# Shaping a minibinder against bacterial beta-phosphoglucomutase

The starting design is a helical, 87-residue minibinder that lays its first two helices against bacterial beta-phosphoglucomutase.

Target sequence: MPSDLPRPTQLGLKAIVYDLDGVVTRTADLHAAAWKDLFDAYLKDRAARTGEPFQPFDIATDYMTYVDGKPRYDGVRSFLESRGIALPFGAPGDGPEQETVCGLGNRKNALFRKVVEENGVTVFPGARRFIEDTRAAGIRAALCSSSKNARLILEQAGMLDLFDYIMDGIVAAEMELPGKPKPDTFIEAARQVDATPADSAIVEDATVGVEAGRAGGFALTIGIDRGAGADILREHGADVVVSDLGDFERV

Starting binder: SRSLADELAEALPDFQEHRRLRRLIIARFWSLAQRKREGASRREAREFAAAFAREFRREFRRASRRSPDLSEESLDRIIDIFERLAA

Folding the sequences together gives this model.
Amino acid sequence: MPSDLPRPTQLGLKAIVYDLDGVVTRTADLHAAAWKDLFDAYLKDRAARTGEPFQPFDIATDYMTYVDGKPRYDGVRSFLESRGIALPFGAPGDGPEQETVCGLGNRKNALFRKVVEENGVTVFPGARRFIEDTRAAGIRAALCSSSKNARLILEQAGMLDLFDYIMDGIVAAEMELPGKPKPDTFIEAARQVDATPADSAIVEDATVGVEAGRAGGFALTIGIDRGAGADILREHGADVVVSDLGDFERV
Amino acid sequence: SRSLADELAEALPDFQEHRRLRRLIIARFWSLAQRKREGASRREAREFAAAFAREFRREFRRASRRSPDLSEESLDRIIDIFERLAA
């Protein structure tokens, strides 16, 4: 029989810091769909006003290139710039109907929250078991998500109590921490559970996240291949790549 | 009988204060174990372990100039674990 991968408990880890979308919950596609709904509606309206042809938002290219993994407002600005569209930045309090970077971002947020509240959230079963088993072995669990919706998602998933600390987009903004690929949010999440990068692992499915793990000097960066590709994740900083946390048969 | 991962875990405290060395040990051990599970040949595994040994010796010498608490025994133990994993 082939041997199992080395277990986290064998590595002297004190903590594991998890990304949310695509690691714990099957929510990455919900984000992409919400972005497409937002941008298609906006671009259709703009085309009608300007007489320019409607060019749809494409998940495989536009989302992956300009939006995926970025904080919400940065994603709006990045994509709009790719289409030669300049909007005022606005303010975080802007109504979702306002034609500003923040207004569009808040509109995307409202669409996403409605989907989650109406349809619930799918949990990766291997992730739940892995988190439960590593916690039972004395390893602290922290969440690190760029999303401001992390608590909503965890509540809908019934997993809020599995994390000793939650670093989400709200907390990161309040603490003025830069987002992935900078390591600051991961480092702070580890600190909050009485660990350091050197005795912690991170788990990520995105290139910007595994880059953050490498930049932070984490003892282990675990990549989850949800379609990015194992070689790409390794190239950007993953030390090991699995398809799901359930691939660790024991912890 | 103990696994090589257990032996590694017992050796890691020797590098408690050496973040870069610990990172290198953990990351490369995990990578080699995964490559073998994915079907790496014995030759490929030995080449990986040899490359690790060259890199680790270099980094160990740099660290030991500033830290007299690092020992050649600790270095040799890590390299032996990797060679045995690659065997």

Helix 1 runs along target Pro6, Gln10 and Leu11. Helix 2 sets binder Trp30 into a largely hydrophobic patch around target Pro6, Leu11, Leu220, Val240 and Phe248, while its neighbours make polar contacts with target Arg234, Asp239 and nearby backbone.

All structures and outcomes here come from computational prediction, with no assay behind them. Residues below belong to the binder unless marked as the target's.

## Helix 2 and the hydrophobic patch

Round 1 changes Arg23 to Glu, Ala27 to Asn, Trp30 to Val and Ala33 to Val. It ranks lower than the start. The variant cannot be placed reliably, so only the old contacts offer clues. Valine probably fills too little of the patch, and Glu23 puts an acid where arginine formed a salt bridge with target Asp239.

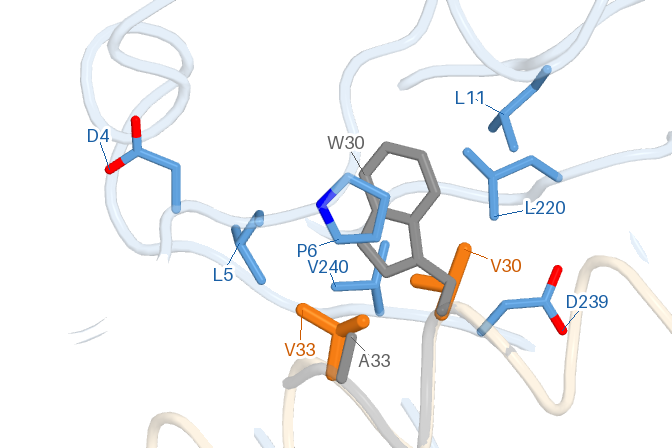
Trp30 to Val and Ala33 to Val are overlaid on the earlier pose near target Pro6, Leu11 and Leu220, with old side chains gray, new ones orange and target residues blue. Each close-up shows one of several predicted models, with close polar atoms joined by dashes; some don't hold up in repeat predictions, and the text doesn't count them.

Round 2 tries Ala5 to His, Phe29 to Met, Trp30 to Val and Arg37 to Asp, and the modelled interface deteriorates. Its placement is again uncertain. Ala5, Phe29 and Trp30 all rested against target Pro6, so the edits may disturb the nonpolar enclosure of that ring.

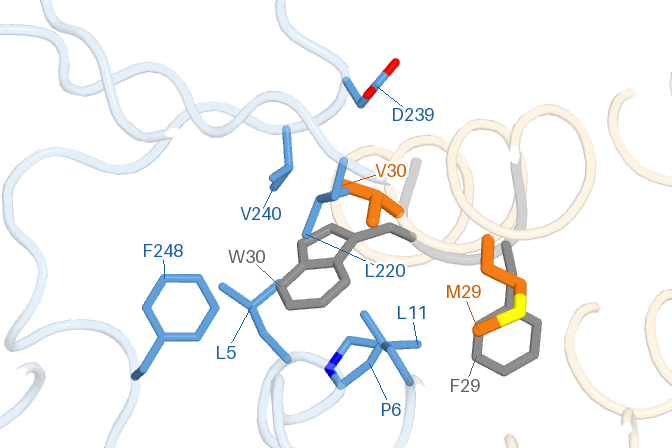
Trp30 to Val and Phe29 to Met appear on the earlier pose beside target Pro6, Leu11 and Val240.

With Ala9 to Arg, Ile26 to Val, Ala27 to Lys and Arg37 to Leu, round 3 ranks lower. No dependable arrangement emerges. Long side chains may not fit where the alanines met target Gln10 and Asp239, and valine has less reach toward target Leu11 and Leu220.

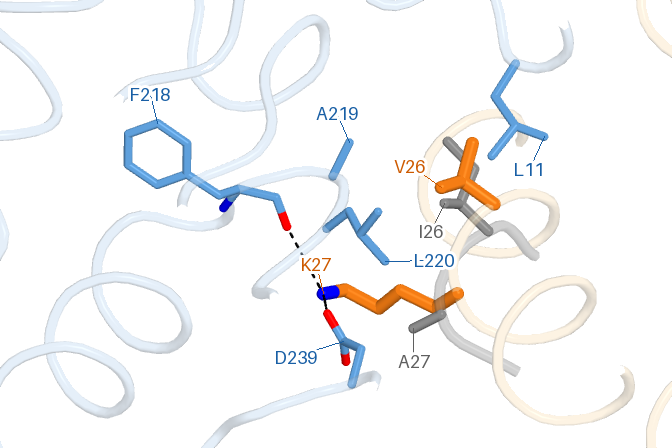
Ala27 to Lys and Ile26 to Val are shown with target Leu11, Leu220 and Asp239.

Round 4 changes Trp30 to Phe and Glu38 to Asp. The modelled interface improves greatly, making this the best design so far. Phe30 keeps target Pro6, Leu11 and Leu220 but covers less of the patch, and the shorter Asp38 loses the salt bridge to target Arg234, which now hydrogen-bonds to Gln34. Ala9 and Ile26 ease away from target Gln10 and Leu11. These thinner contacts do not explain the gain, though a smaller ring might let the helix seat more comfortably.

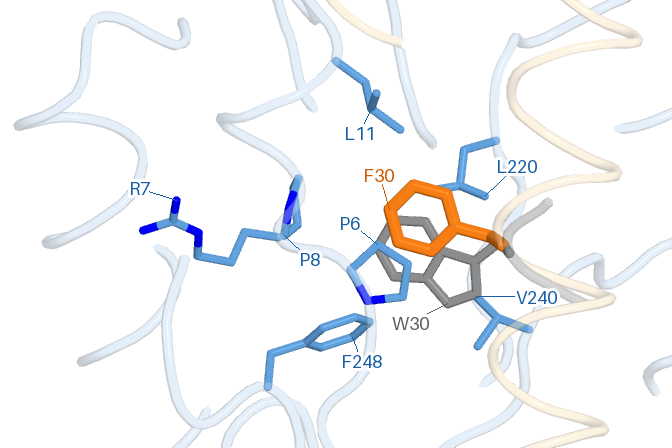
Trp30 to Phe is shown among target Pro6, Leu11, Leu220, Val240 and Phe248.

Round 5 combines Ala9 to Tyr, Ala27 to His, Phe30 to Trp and Ser31 to Lys, and ranks far lower than the best design so far. The binder's position is unresolved. Every edit adds bulk, and Lys31 removes the hydroxyl that could bond to the backbone of target Asp239, so crowding is a reasonable suspicion.

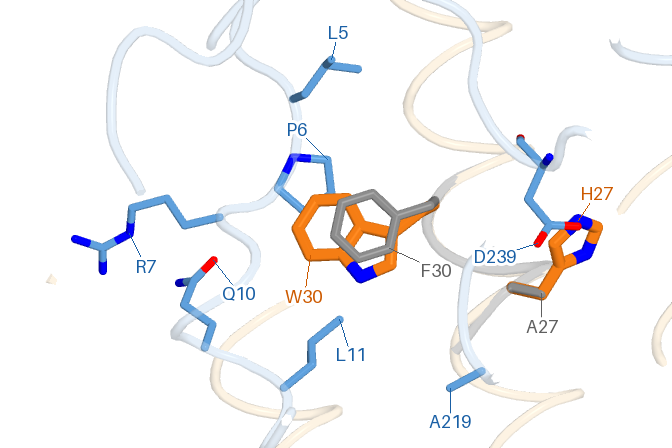
Phe30 to Trp and Ala27 to His are laid onto the earlier pose near target Pro6, Leu11 and Asp239.

In round 6, the edits are Asp6 to Glu, Ile26 to Ala, Arg28 to Ala and Phe30 to Asp. The modelled interface deteriorates sharply, leaving no trustworthy geometry. Burying a carboxylate against target Leu11 and Leu220 would be costly, and Ala26 probably cannot replace isoleucine's contact with target Ala219.

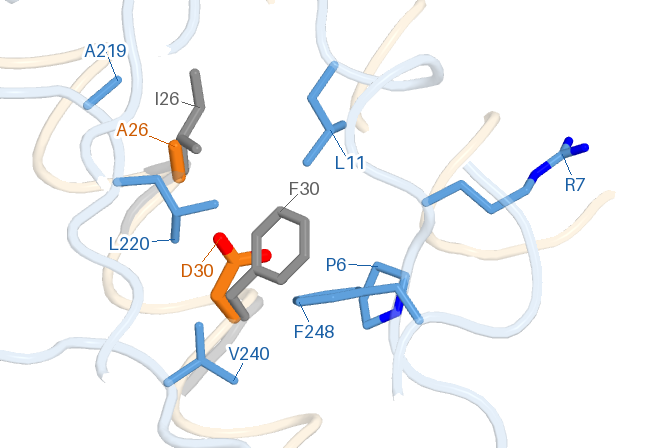
Phe30 to Asp and Ile26 to Ala appear on the earlier pose with target Leu11, Ala219 and Leu220.

Round 7 brings Arg19 to Met, Phe29 to Lys, Phe30 to Arg and Leu85 to Asp, and ranks much lower. The prediction cannot settle on a placement. Both rings that met target Pro6 become cations, which likely suit this greasy surface poorly. Leu85 had no lasting target contact, but an acid there could disturb the binder's own fold.

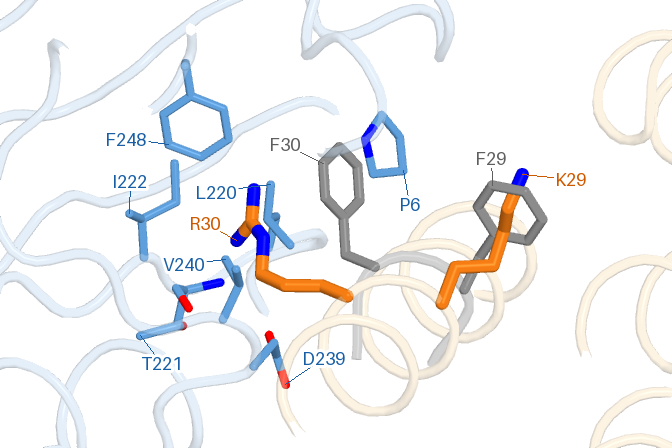
Phe30 to Arg and Phe29 to Lys are overlaid on the earlier pose near target Pro6, Leu220 and Phe248.

## The rim around target Leu11 and Ala219

Round 8 changes Asp6 to Glu, Ala9 to Leu and Ile26 to Leu. The modelled interface deteriorates severely, and docking is uncertain even with Phe30 intact. Asp6 hydrogen-bonded to target Gln10 and Ala9 grazed it, so longer side chains may push helix 1 away. Leucine's different branching could also upset the contact with target Ala219.

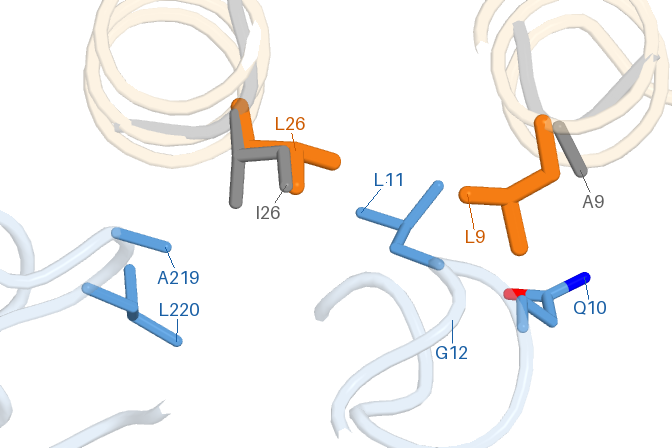
Ile26 to Leu and Ala9 to Leu are drawn on the earlier pose beside target Gln10, Leu11 and Ala219.

Round 9 makes the edits Leu8 to Ala, Arg19 to Pro, Ala27 to Ser and Glu73 to Ala. It ranks far higher, and all four are carried forward. Ser27 stays against target Asp239 and gains a backbone-to-backbone hydrogen bond with target Ala219. That bond does not use the hydroxyl, which suggests a shift in how the helix sits.

Ala8 and Pro19 only brush target Leu11 and Ala198, respectively, and position 73 remains off the interface. In this design Phe30 also reaches target Arg7, Val240 and Phe248. Trimming the rim may allow closer seating, but no single edit can take the credit.

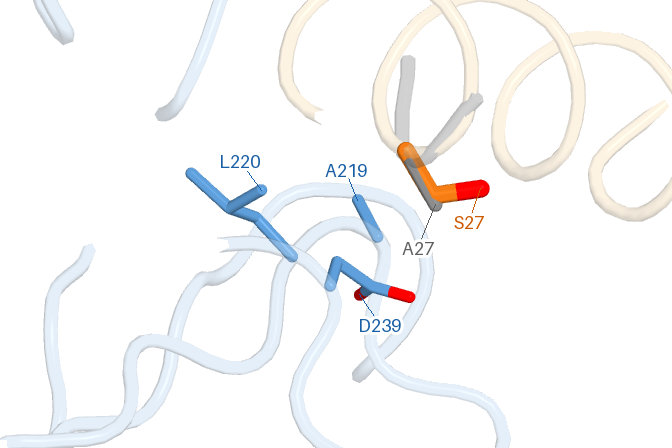
Ala27 to Ser is shown with target Ala219, Leu220 and Asp239.

Round 10 tries Arg23 to Trp, Ser27 to Val, Gln34 to Asp and Arg37 to Leu, and ranks far lower. The complex is poorly defined. Bulky Trp23 and branched Val27 may crowd the target loop around Ala219, while Asp34 is probably too short to keep glutamine's hydrogen bonds to target Arg234 and the backbone of target Val241.

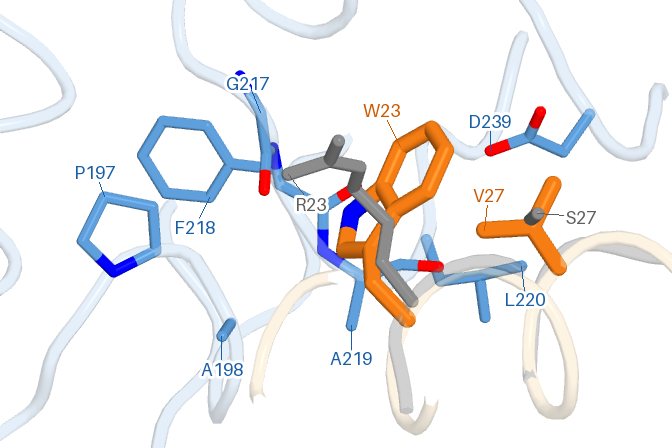
Arg23 to Trp and Ser27 to Val appear on the earlier pose near target Gly217, Phe218 and Ala219.

## The centre, between target Pro6 and Leu220

After Phe30 to Leu and Arg37 to Phe in round 11, the modelled interface deteriorates greatly. Leu30 retains target Pro6, Leu11 and Leu220 but loses target Arg7, Val240 and Phe248. The Ser27 backbone bond goes too, as does Phe29's contact with target Pro6. Phe37 lies against target Asp4 and Leu5, and Asp38 gains a salt bridge to target Arg234, without making up the difference. Hydrophobicity alone seems insufficient at position 30, although Phe37 may share the blame.

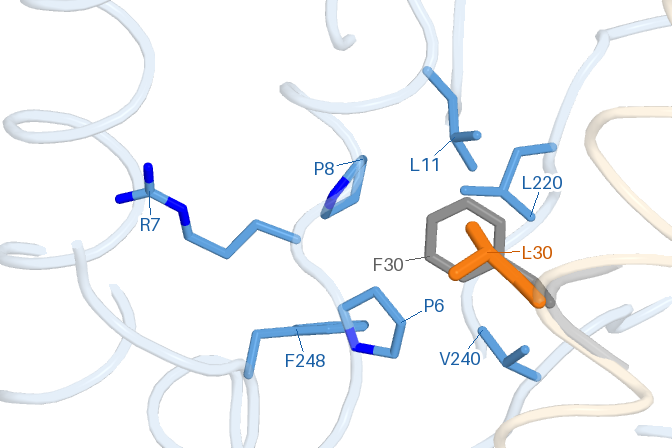
Phe30 to Leu is shown among target Pro6, Leu11, Leu220, Val240 and Phe248.

Round 12 changes Ala9 to Thr, Pro19 to Trp, Ile26 to Leu and Phe30 to Met, and ranks much lower. Thr9 bonds to the backbone of target Gln10, Trp19 leans on target Ala198, Leu26 moves from target Ala219 to Leu11, and Asp38 pairs with target Arg234. However, Met30 misses target Arg7 and Phe248, and the Ser27 backbone bond disappears again. Central seating appears to matter more than added peripheral contacts.

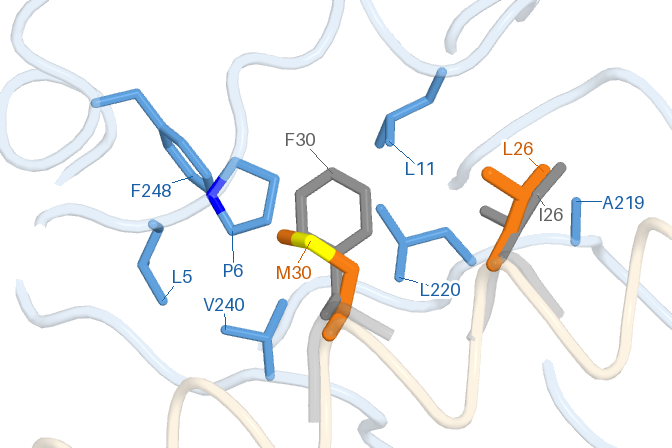
Phe30 to Met and Ile26 to Leu are shown with target Leu11, Ala219, Leu220 and Phe248.

## The flanks, at the target's N-terminus and Arg234

Round 13 introduces Ser3 to Thr, Asp6 to Asn and Ala9 to Gly. The modelled interface improves, and this becomes the best design so far. Asn6 keeps the hydrogen bond to target Gln10, Thr3 has no persistent contact, and Gly9 only skims target Gln10 and Leu11.

The gains lie elsewhere, as Ser1 and Arg2 bond to the backbones of target Asp4 and Leu5, respectively. Helix 1 may be settling differently, even though this brings Arg2 near the like charge of target Arg7.

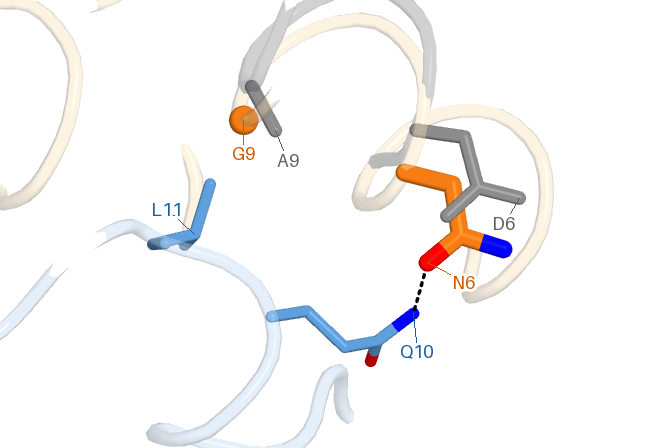
Ala9 to Gly and Asp6 to Asn are shown beside target Gln10 and Leu11.

Round 14 pairs Arg22 to His with Gln34 to Tyr and ranks far lower. No reliable binding mode is predicted. Mostly neutral histidine is unlikely to keep Arg22's salt bridge with target Asp199, and a rigid tyrosine probably cannot reproduce glutamine's bonds to target Arg234 and Val241.

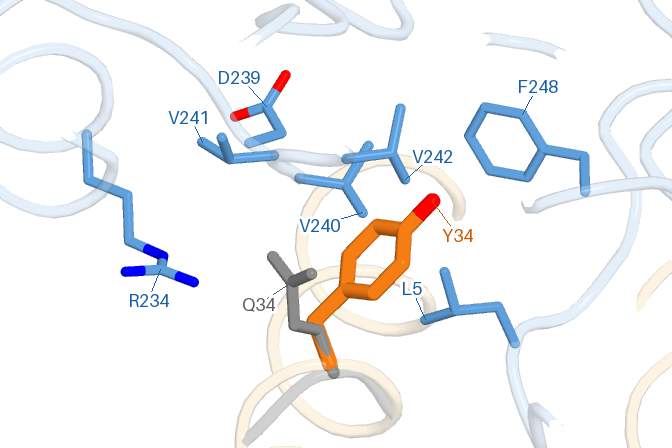
Gln34 to Tyr is laid onto the earlier pose near target Arg234, Val240 and Val241.

Round 15 changes Arg2 to Leu, Ala5 to Ser, Gln34 to Phe and Arg37 to Gln. The modelled interface deteriorates steeply, with the binder's location left in doubt. Arg2 bonded to the backbones of target Leu5, Phe248 and Arg250, while Ala5 and Arg37 touched target Gln10 and Leu5. The Leu2 and Phe34 side chains cannot hydrogen-bond, so both flanks plausibly lose their anchors.

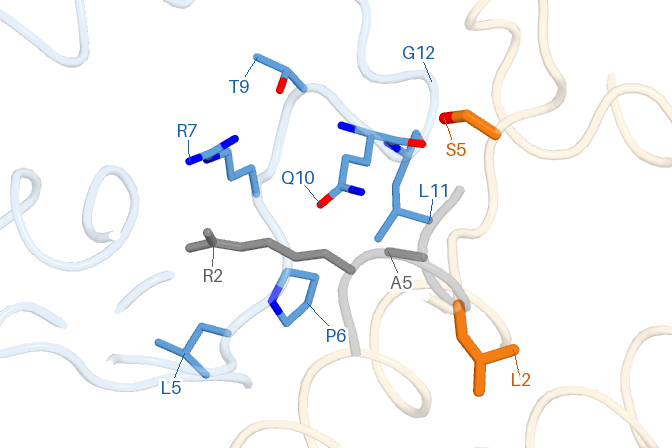
Arg2 to Leu and Ala5 to Ser appear on the earlier pose with target Leu5, Arg7 and Gln10.

## The interface as a whole

The best design overall comes from round 13 and ranks far higher than the start, with a confidently predicted interface. It carries Thr3, Asn6, Ala8, Gly9, Pro19, Ser27, Phe30, Asp38 and Ala73.

Final binder: SRTLANEAGEALPDFQEHPRLRRLIISRFFSLAQRKRDGASRREAREFAAAFAREFRREFRRASRRSPDLSEASLDRIIDIFERLAA

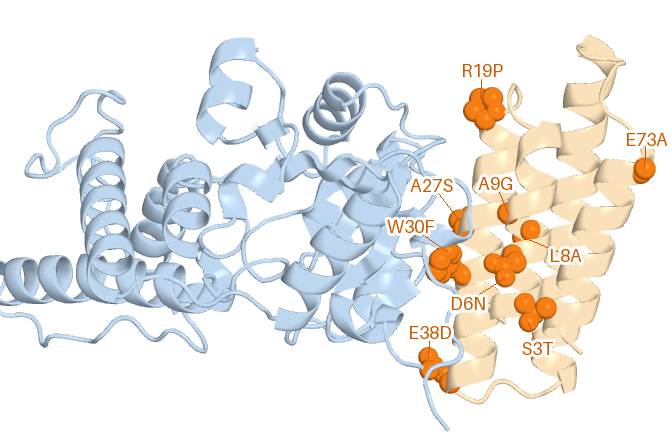
The final complex shows the target in pale blue and the binder in pale orange, with side chains that differ from the start as orange spheres.

Because edits always come in groups, the preferences at each position are inferences. The predictions favor phenylalanine at position 30, spanning the target patch from Pro6 and Leu11 to Val240 and Phe248, with nonpolar support from Leu12, Ile26 and Phe29. They favor small residues at 9, 27 and 31, where the helices approach the target closely.

Around that core, they favor polar side chains: Arg2 for exposed target backbone, Asn6 for target Gln10, Gln34 for target Arg234 and Val241, and Arg22 and Asp38 for salt bridges with target Asp199 and Arg234. They disfavor charged or nonaromatic residues at 30, bulk at 9 or 27, replacing Gln34, and extra rim contacts gained at the expense of the central fit.